# Replacements in a minibinder against Salvia NAC protein JA2L-like

The target is the NAC domain-containing protein JA2L-like from Salvia.

Target sequence: MDELPPGRVFNPSDEEIIREYLTRKNNEEGFHTNMIHTVNFYDFDPDYLSGIHGASGNGVWYFFTKRKRSNRPITVVDRRAGNGDWKVVDVVKDIMHDGRRIGARSSFAYFTGPYRKTVRTDWMMREFTAPEIEVRFDDWVVCKMYEYKSISKRGNCSSIPDVVNEAGSSRKRNHDGEEKDGKAQHKRRVNSATATATASAR

Starting binder sequence: SEEERRRENEEQYEILKDFQEEVMEDLKELEERGEGDSEEGEEAREFILNLFDALLEVLEKLGDTEDKKKIKAEQKAFRQ

In silico complex, binder last:
């Protein structure tokens, strides 16, 4: 029985995602769970996936999938999905248990729009993998999908007058998922010249 | 091609920088509300720290020592 009692939210830690779900999915032929959906994650838009799969409470979705090989020049894994592309937004983080590396986590944001004019949506995803030196395309991964809405970019911030002053806010429902706008028009100049007194590269 | 690779890394730098600026504004707003130590504030700090590391990785691929110095200085200031 892997269903949660009423009122409980499925919210495993990074270690639990690896140890209780991913490692078992990769190593146990008959492993099954109702908590993490098995889908072709990179075939669909996140809007589509969120519309047909129930969130695990608090607006988080969990999926098993397999990564796709890329034929692009600098990308090993093809993370295009539906009409957009999952682009990396942090460094890989090692997940440790008892001093051993048991897996890794990477974070992505979903971008849509025409070529060279893509914009970041509110969709975020963390991809969890088994320990690997090179990408192992036959391994399952877990994709933890959620929305991140910028507080400071809420230009339509409606100051709600119905204030609950006494306790911590019971209105902690996430409102950031309703706004998607592209703002990344900034292009940083990148220096193509070599500096003569350059310190050693890192 | 080499030019295609460079263009993709330049685009990646802009993506990361724009996202980091957005999260920094979120953290500033939380701090002004007295919520800097909230769960949202901790998440924002984690994102910002990770984004510094990601920015430095992309700048290494671009060979951009000038911007790398600037990002390292911003990282040091943020950790204080």
């Amino acid at each position: 029985m892997d269903e949660l009692p009423p009122g409980r939210v499925f919210n495993p830690s990074d270690e639990e995602i690896i140890r209780e779900y991913l490692t078992r999915k990769n190593n146990e032929e008959g492993f099954h769970t109702n908590m993490i959906h098995t889908v072709n994650f990179y075939d669909f838009d996140p809007d589509y996936l969120s519309g047909i799969h129930g969130a695990s409470g608090n607006g988080v979705w969990y999926f098993f999938t397999k990564r796709k090989r890329s034929n692009r020049p600098i990308t090993v894994v093809d993370r295009r999905a539906g009409n957009g592309d999952w682009k990396v937004v942090d460094v890989v983080k090692d997940i440790m248990h008892d001093g051993r590396r048991i897996g890794a986590r990477s974070s992505f944001a979903y971008f849509t729009g025409p070529y060279r004019k893509t914009v970041r949506t509110d969709w975020m995803m963390r991809e969890f993998t088994a320990p690997e030196i090179e990408v192992r395309f036959d391994d399952w991964v877990v994709c933890k999908m959620y929305e991140y809405k910028s507080i400071s970019k809420r230009g339509n911030c409606s100051s709600i007058p119905d204030v609950v002053n006494e306790a911590g806010s019971s209105r902690k429902r996430n409102h950031d998922g309703e706004e998607k706008d592209g703002k990344a028009q900034h292009k940083r100049r990148v220096n193509s010249a070599t500096a003569t007194a350059t310190a050693s590269a890192r | 091609s080499e030019e295609e690779r460079r263009r993709e890394n330049e685009e990646q730098y802009e993506i990361l920088k724009d996202f980091q600026e957005e999260v920094m504004e979120d953290l500033k707003e939380l701090e002004e509300r007295g919520e800097g130590d909230s769960e949202e504030g901790e998440e924002a700090r984690e994102f910002i720290l990770n984004l510094f590391d990601a920015l430095l990785e992309v700048l290494e691929k671009l060979g951009d020592t000038e911007d790398k110095k600037k990002i390292k200085a911003e990282q040091k200031a943020f950790r204080q």

All structures and binding effects described here come from computation, not from measurement.

## Glu40 to Arg

What does reversing this charge in the binder's second helix do?

Prediction: It is expected to give a stronger binder. Glu40 has no lasting contact, whereas Arg40 hydrogen-bonds to the backbone of target Lys149 and lies against target Ile151. Arginine's reach and ability to donate hydrogen bonds probably suit this loop. The candidate becomes the parent.

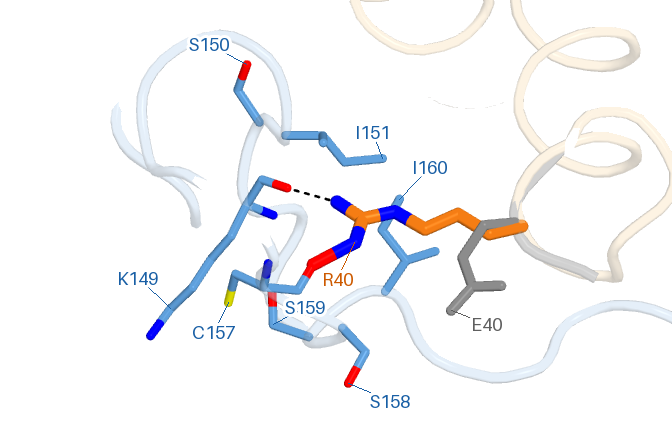
Glu40 to Arg near target Lys149 and Ile151 (blue), with the old side chain (gray) overlaid on the new (orange). Each close-up shows one of several predicted models, with close polar atoms joined by dashes; the discussion ignores those that don't recur across predictions.

## Glu11 to Gln, Gln12 to Ser

How does the binder fare with these neighbors replaced in helix 1?

Prediction: The pair is predicted to diminish binding. Neutral Gln11 loses the salt bridge to target Lys87, and short Ser12 gives up the hydrogen bond to the target's Val88 backbone. Either loss could outweigh a new salt bridge between binder Glu25 and target Lys153. The parent stays.

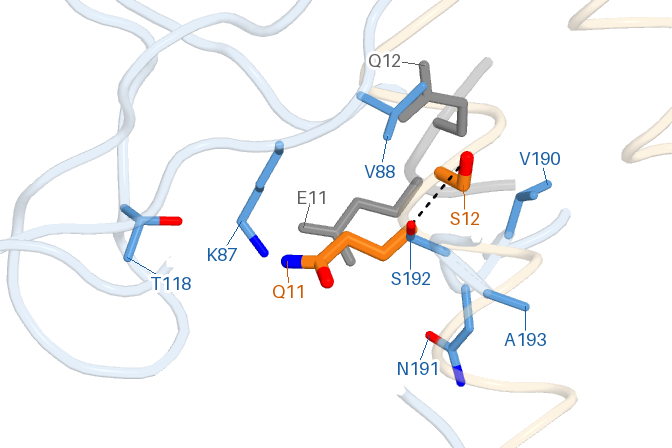
Glu11 to Gln and Gln12 to Ser, with target Lys87 and Val88.

## Arg6 to Lys, Asn9 to Thr, Asp26 to Glu

What follows from three charge-preserving replacements in helix 1?

Prediction: A much weaker binder is expected, and the candidate is dropped. Asp26 hydrogen-bonds to target Tyr148, Ser150 and Ser152 and to the backbone of Ile151 and Ser152. Of these bonds, Glu26 keeps only the one to Tyr148, suggesting that its extra carbon spoils a close fit. Lys6 stays clear of the target and Thr9 only grazes target Ile74, though neither can be ruled out.

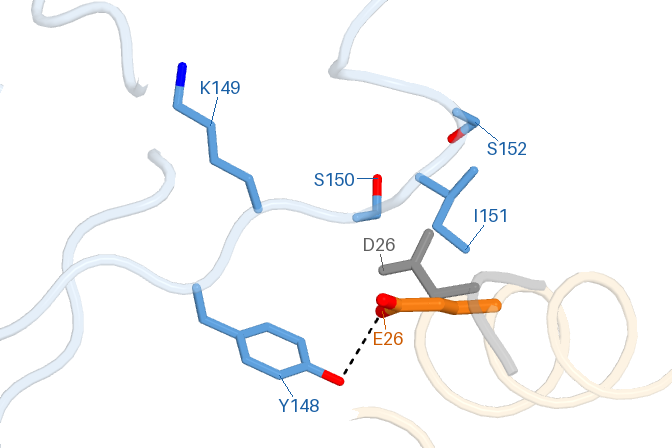
Asp26 to Glu beside target residues Tyr148 through Ser152.

## Glu11 to Lys, Glu43 to Ile

What happens when helices 1 and 2 each give up an acid?

Prediction: Computed binding diminishes, so the parent is kept. Lys11 cannot pair with target Lys87 as glutamate does, and may be repelled by it. Ile43 trades a faint contact with target Tyr146 for one with target Ala199. The lost salt bridge is a plausible cause, though it is not tested alone.

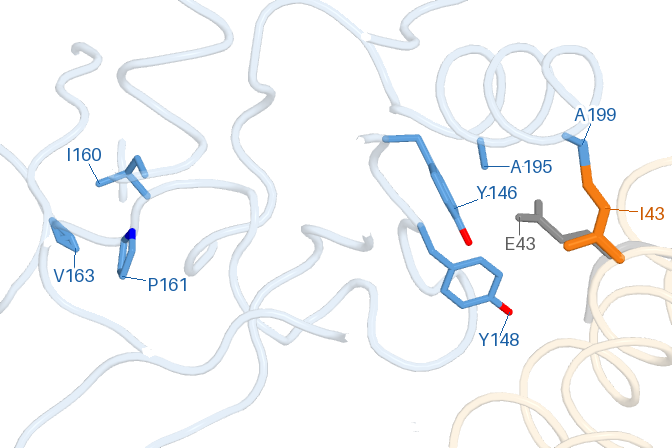
Glu43 to Ile, with target Tyr146 and Ala199.

## Arg6 to Lys, Glu39 to Phe

How does a swap of bases in helix 1 combine with an aromatic ring in helix 2?

Prediction: This candidate is expected to be a weaker binder and is set aside. Neither position holds a contact with the target before or after. The binder moves somewhat, but the contacts do not explain the result.

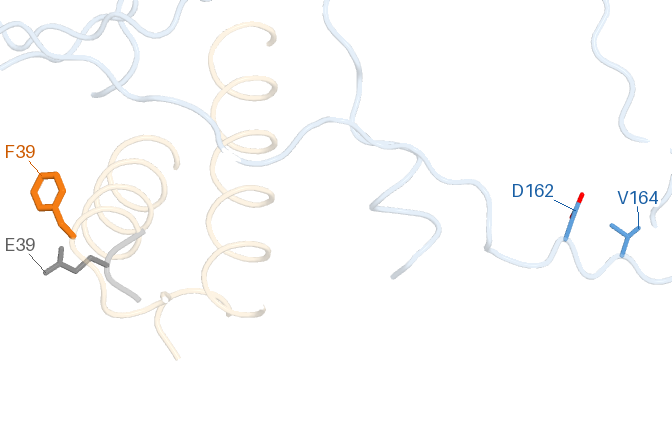
Glu39 to Phe, with target Asp162 and Val164.

## Leu16 to Lys, Glu29 to Ile

What if helix 1 gains a charge at one site and loses one at another?

Prediction: Together the replacements are predicted to boost binding, making this the new parent. Lys16 preserves leucine's contact with target Val89, presumably through its carbon chain, and adds a hydrogen bond to the target's Val88 backbone, while binder Gln12 loses its own. Ile29 offers a nonpolar surface to target Ile151 and also reaches Ser152. Binder Asp18 gains a salt bridge to target Arg120. The credit cannot be divided between the replacements.

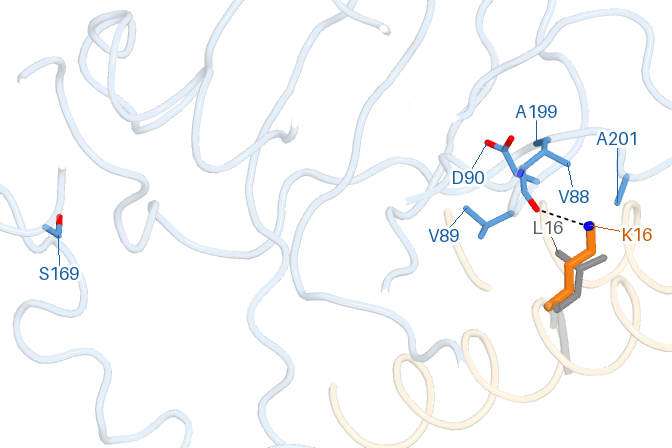
Leu16 to Lys beside target Val88, Val89 and Asp90.

## Asp53 to Glu, Leu56 to Phe, Lys61 to Ala

What comes of these three replacements along helix 2?

Prediction: The result is expected to be a stronger binder, and all three carry forward in the new parent. Glu53 still rests against target Val91 and adds a salt bridge to target Lys93, probably thanks to its greater length. Positions 56 and 61 remain away from the target, but could contribute indirectly. Elsewhere, binder Glu22 pairs with target Lys153, and binder Arg7 no longer sits near the like-charged target Arg116.

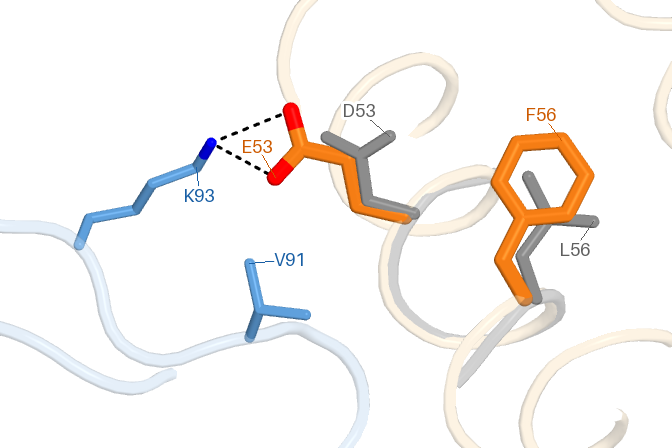
Asp53 to Glu and Leu56 to Phe, with target Val91 and Lys93 and the old binder overlaid on the new pose.

## Glu57 to Gln, Lys68 to Tyr

How does removing a charge from each of helices 2 and 3 play out?

Prediction: It is predicted to diminish binding sharply, and the parent stands. The binder adopts a different placement, in which Gln57 lacks glutamate's light touch on target Val91. Position 68 has no regular contact either way, so local interactions do not account for so large an effect.

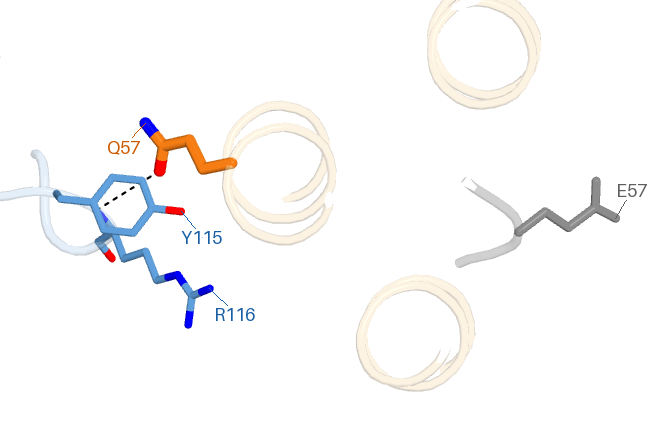
Glu57 to Gln, with target Tyr115 and Arg116 and the old binder overlaid on the new pose.

## Glu8 to Trp, Asp26 to Arg, Arg40 to Gln

What is the effect of two larger side chains in helix 1 and a smaller one in helix 2?

Prediction: This rejected candidate is expected to be a far weaker binder. No reliable complex emerges, so its contacts are unknown. In the parent, Glu8 meets target Ile74, while Asp26 and Arg40 grip the target loop around Ile151. A long, positive arginine is unlikely to reproduce aspartate's hydrogen bonds, and Gln40 may fall short of the loop, but the effects cannot be separated.

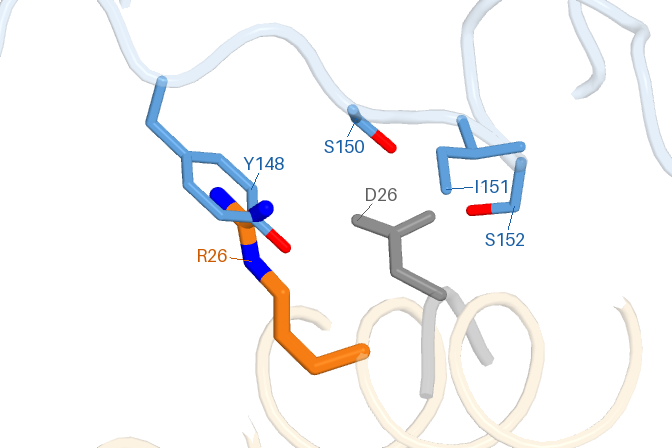
Asp26 to Arg, overlaid on the parent's pose beside target Tyr148, Ser150, Ile151 and Ser152.

## Ala54 to His

What does a polar ring do at this small position in helix 2?

Prediction: It is predicted to diminish binding and is not kept. His54 retains alanine's contact with target Asp90 and reaches target Val91, hydrogen-bonding to its backbone. However, binder Asn50 switches from target Lys93 to Asp90, and binder Glu8 leaves target Ile74. The added bulk seems to reseat the binder at a net cost.

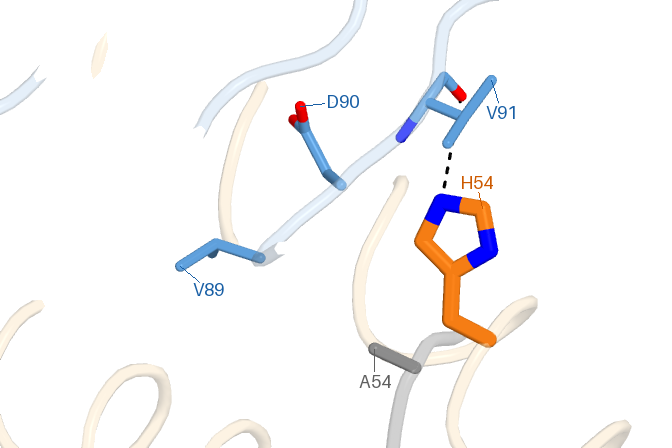
Ala54 to His, with target Val89, Asp90 and Val91.

## Glu57 to Gln

What does this helix 2 replacement do by itself?

Prediction: Binding is expected to stay about the same, and the parent is retained. Both side chains merely brush target Val91, so the charge appears dispensable, even though binder Arg7 drifts back toward target Arg116. The earlier large loss therefore probably involves Lys68 to Tyr, alone or in combination.

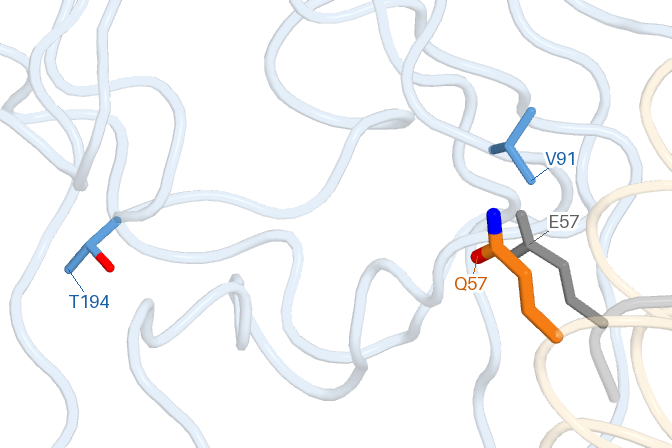
Glu57 to Gln, with target Val91 and Thr194.

## Gln20 to Asn, Glu57 to Gln

And if that replacement is paired with a shorter amide in helix 1?

Prediction: A far weaker binder is expected, with no dependable docking, so the parent stays. Because Gln57 alone changes little, suspicion falls on Asn20 or the combination. Gln20 has no persistent target contact to lose, but asparagine favors helices less than glutamine and might unsettle the fold.

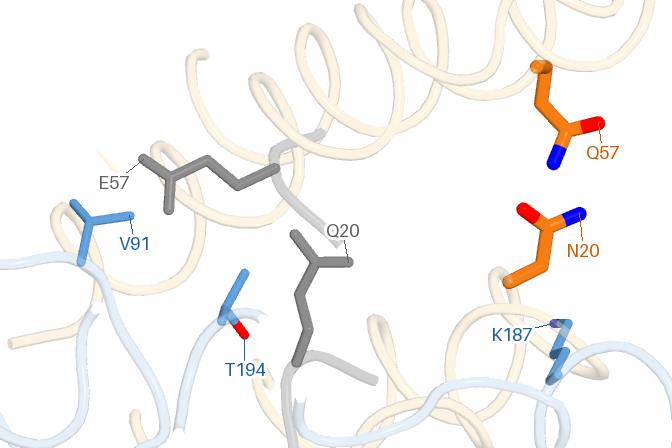
Glu57 to Gln and Gln20 to Asn, overlaid on the parent's pose with target Val91, Lys187 and Thr194.

## Glu14 to Asn, Glu22 to Lys

How does the binder respond when these helix 1 acids become neutral and basic?

Prediction: Modelled binding diminishes, and neither replacement is adopted. Glu22 forms salt bridges with target Arg120 and Lys153, which Lys22 only skims and probably repels. Asn14 loses glutamate's contact with target Lys187. Binder Phe19 also parts from target Tyr148, and binder Glu53 loses its bridge to target Lys93.

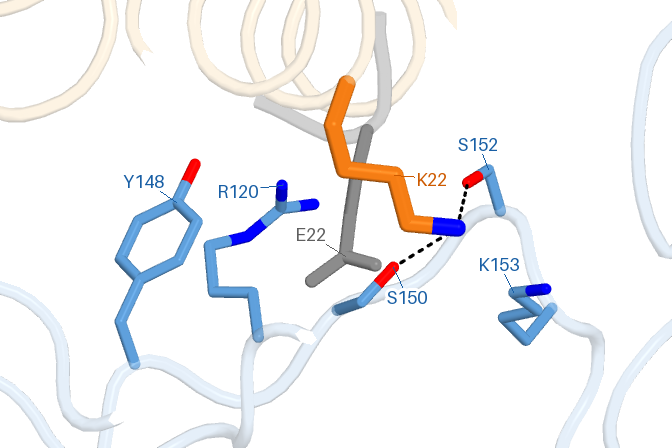
Glu22 to Lys among target Arg120, Ser150, Ser152 and Lys153.

## Leu51 to Phe

What about a larger hydrophobic side chain here in helix 2?

Prediction: The candidate is expected to be a weaker binder and is discarded. Both residues lie against target Val89, but the ring may nudge the helix out of place. Binder Glu57 moves onto target Val91, while binder Glu43 loses its hydrogen bond to target Tyr146 and binder Glu46 its salt bridge to target Arg126.

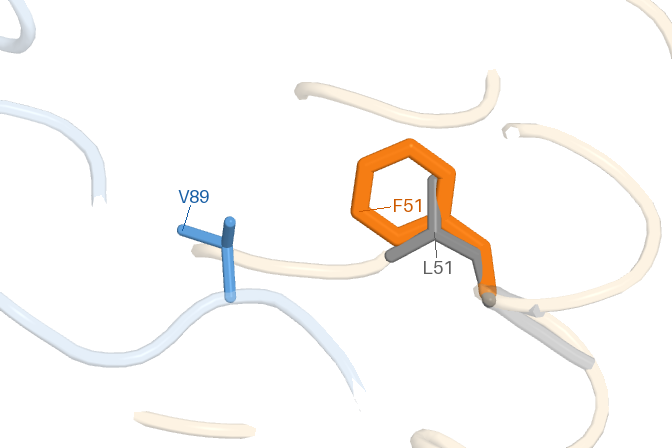
Leu51 to Phe beside target Val89, with the old binder overlaid on the new pose.

## Ile15 to Val, Glu57 to Gln, Gln75 to Tyr

What results from this replacement in each of the three helices?

Prediction: The set is predicted to diminish binding greatly, yields no trustworthy complex and is dropped. Ile15 nestles against target Lys87 and Phe111, a space that smaller valine may fill poorly. Gln75 lies off the interface, but an indirect effect of tyrosine there remains possible.

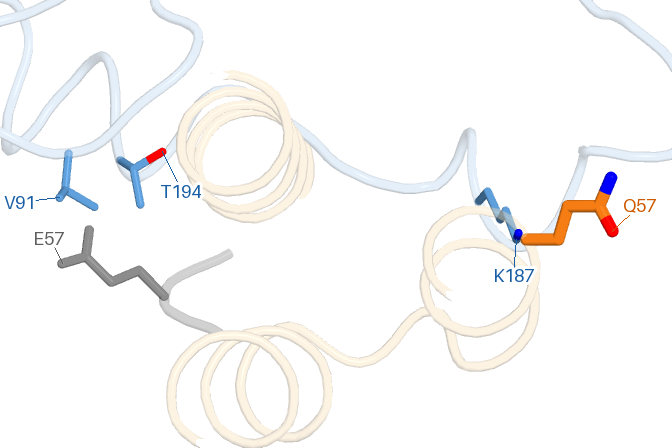
Glu57 to Gln, overlaid on the parent's pose with target Val91, Lys187 and Thr194.

## Glu25 to Arg, Ala44 to Phe, Glu57 to Gln

How does Gln57 fare alongside a charge reversal in helix 1 and added bulk in helix 2?

Prediction: Expected binding is much weaker, no placement is convincing, and the parent remains. Glu25 touches target Ser152, so arginine would bring positive charge near target Lys153. Ala44 does not engage the target, but phenylalanine might crowd the binder's own helices. Either explanation is tentative.

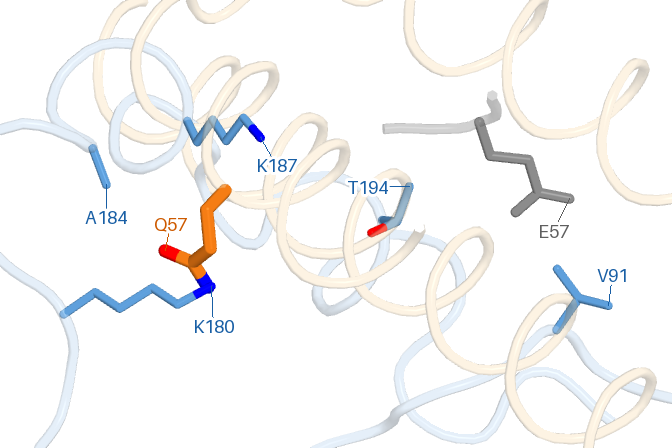
Glu57 to Gln, overlaid on the parent's pose with target Val91, Lys180 and Lys187.

## Arg5 to Met

What does a nonpolar residue do near the start of helix 1?

Prediction: Binding is predicted to be essentially unchanged, so the parent is kept. Met5 settles against target Ile74, whereas the parent's Arg5 has no stable partner. The hydrophobic match is reasonable, but apparently adds little at this edge of the interface.

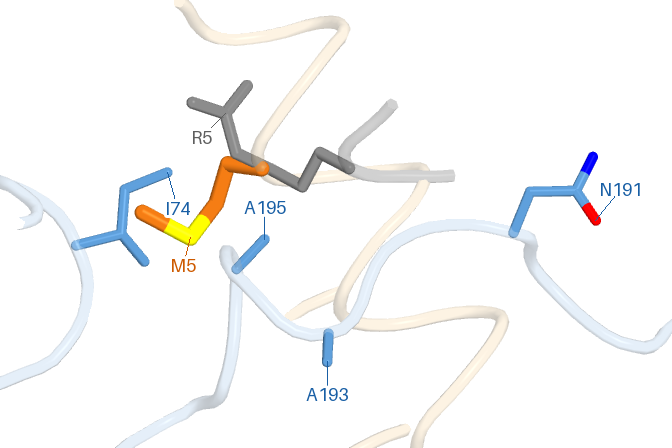
Arg5 to Met, with target Ile74, Asn191 and Ala193.

## Glu11 to Met, Gln12 to Asn

What happens with a nonpolar residue and a shorter amide side by side in helix 1?

Prediction: This is expected to be a much weaker binder, without a credible bound arrangement, and it is not adopted. Methionine cannot form Glu11's salt bridge with target Lys87, and Gln12 only grazes target Val88 in this parent. Every candidate replacing Glu11 loses predicted strength, which points to that bridge, although each also carries another replacement.

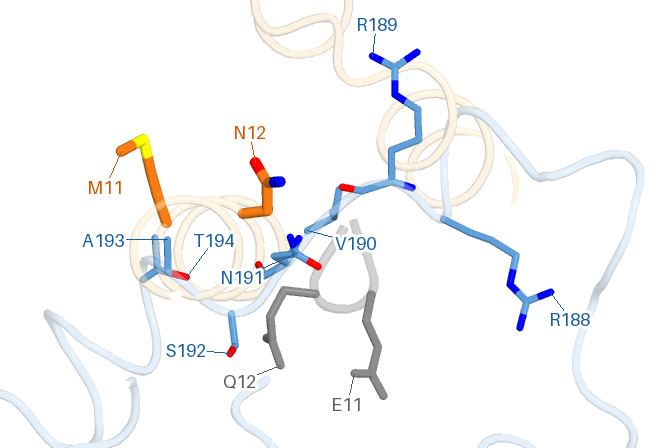
Glu11 to Met and Gln12 to Asn, overlaid on the parent's pose near target Arg188 through Thr194.

## The best design and what this target favors

The best design carries Leu16 to Lys, Glu29 to Ile, Glu40 to Arg, Asp53 to Glu, Leu56 to Phe and Lys61 to Ala. It is expected to be a far stronger binder than the starting design, and its interface is modelled with confidence.

Final binder sequence: SEEERRRENEEQYEIKKDFQEEVMEDLKILEERGEGDSERGEEAREFILNLFEALFEVLEALGDTEDKKKIKAEQKAFRQ

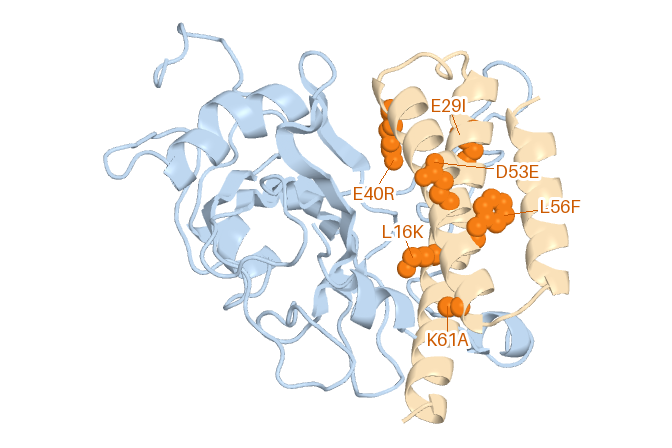
The whole final complex, with the target pale blue, the binder pale orange and the replaced side chains as orange spheres.

The predictions favor acids facing the target's basic residues: binder Glu11 at Lys87, Asp18 and Glu22 at Arg120, Glu22 also at Lys153, Glu46 at Arg105 and Arg126, and Glu53 at Lys93. At the target loop from Tyr148 to Ser152, they favor a short hydrogen-bond acceptor in binder Asp26, a long donor in Arg40, and nonpolar Ile29 and Leu30 against target Ile151.

Binder Ile15, Phe19, Phe47 and Leu51 supply hydrophobic cover for target Phe111, Val89 and Met124, while binder Lys16 combines contact with Val89 and a bond to the Val88 backbone. Many of these preferences rest on modelled contacts or grouped replacements.

The predictions argue against extra bulk at binder positions 51 and 54 and, less directly, against losing the acid at 11 or 22 or lengthening Asp26. Met5 and Gln57 are each tolerated without benefit. Positions away from the interface also call for care, since replacing them can diminish predicted binding with no contact to explain it.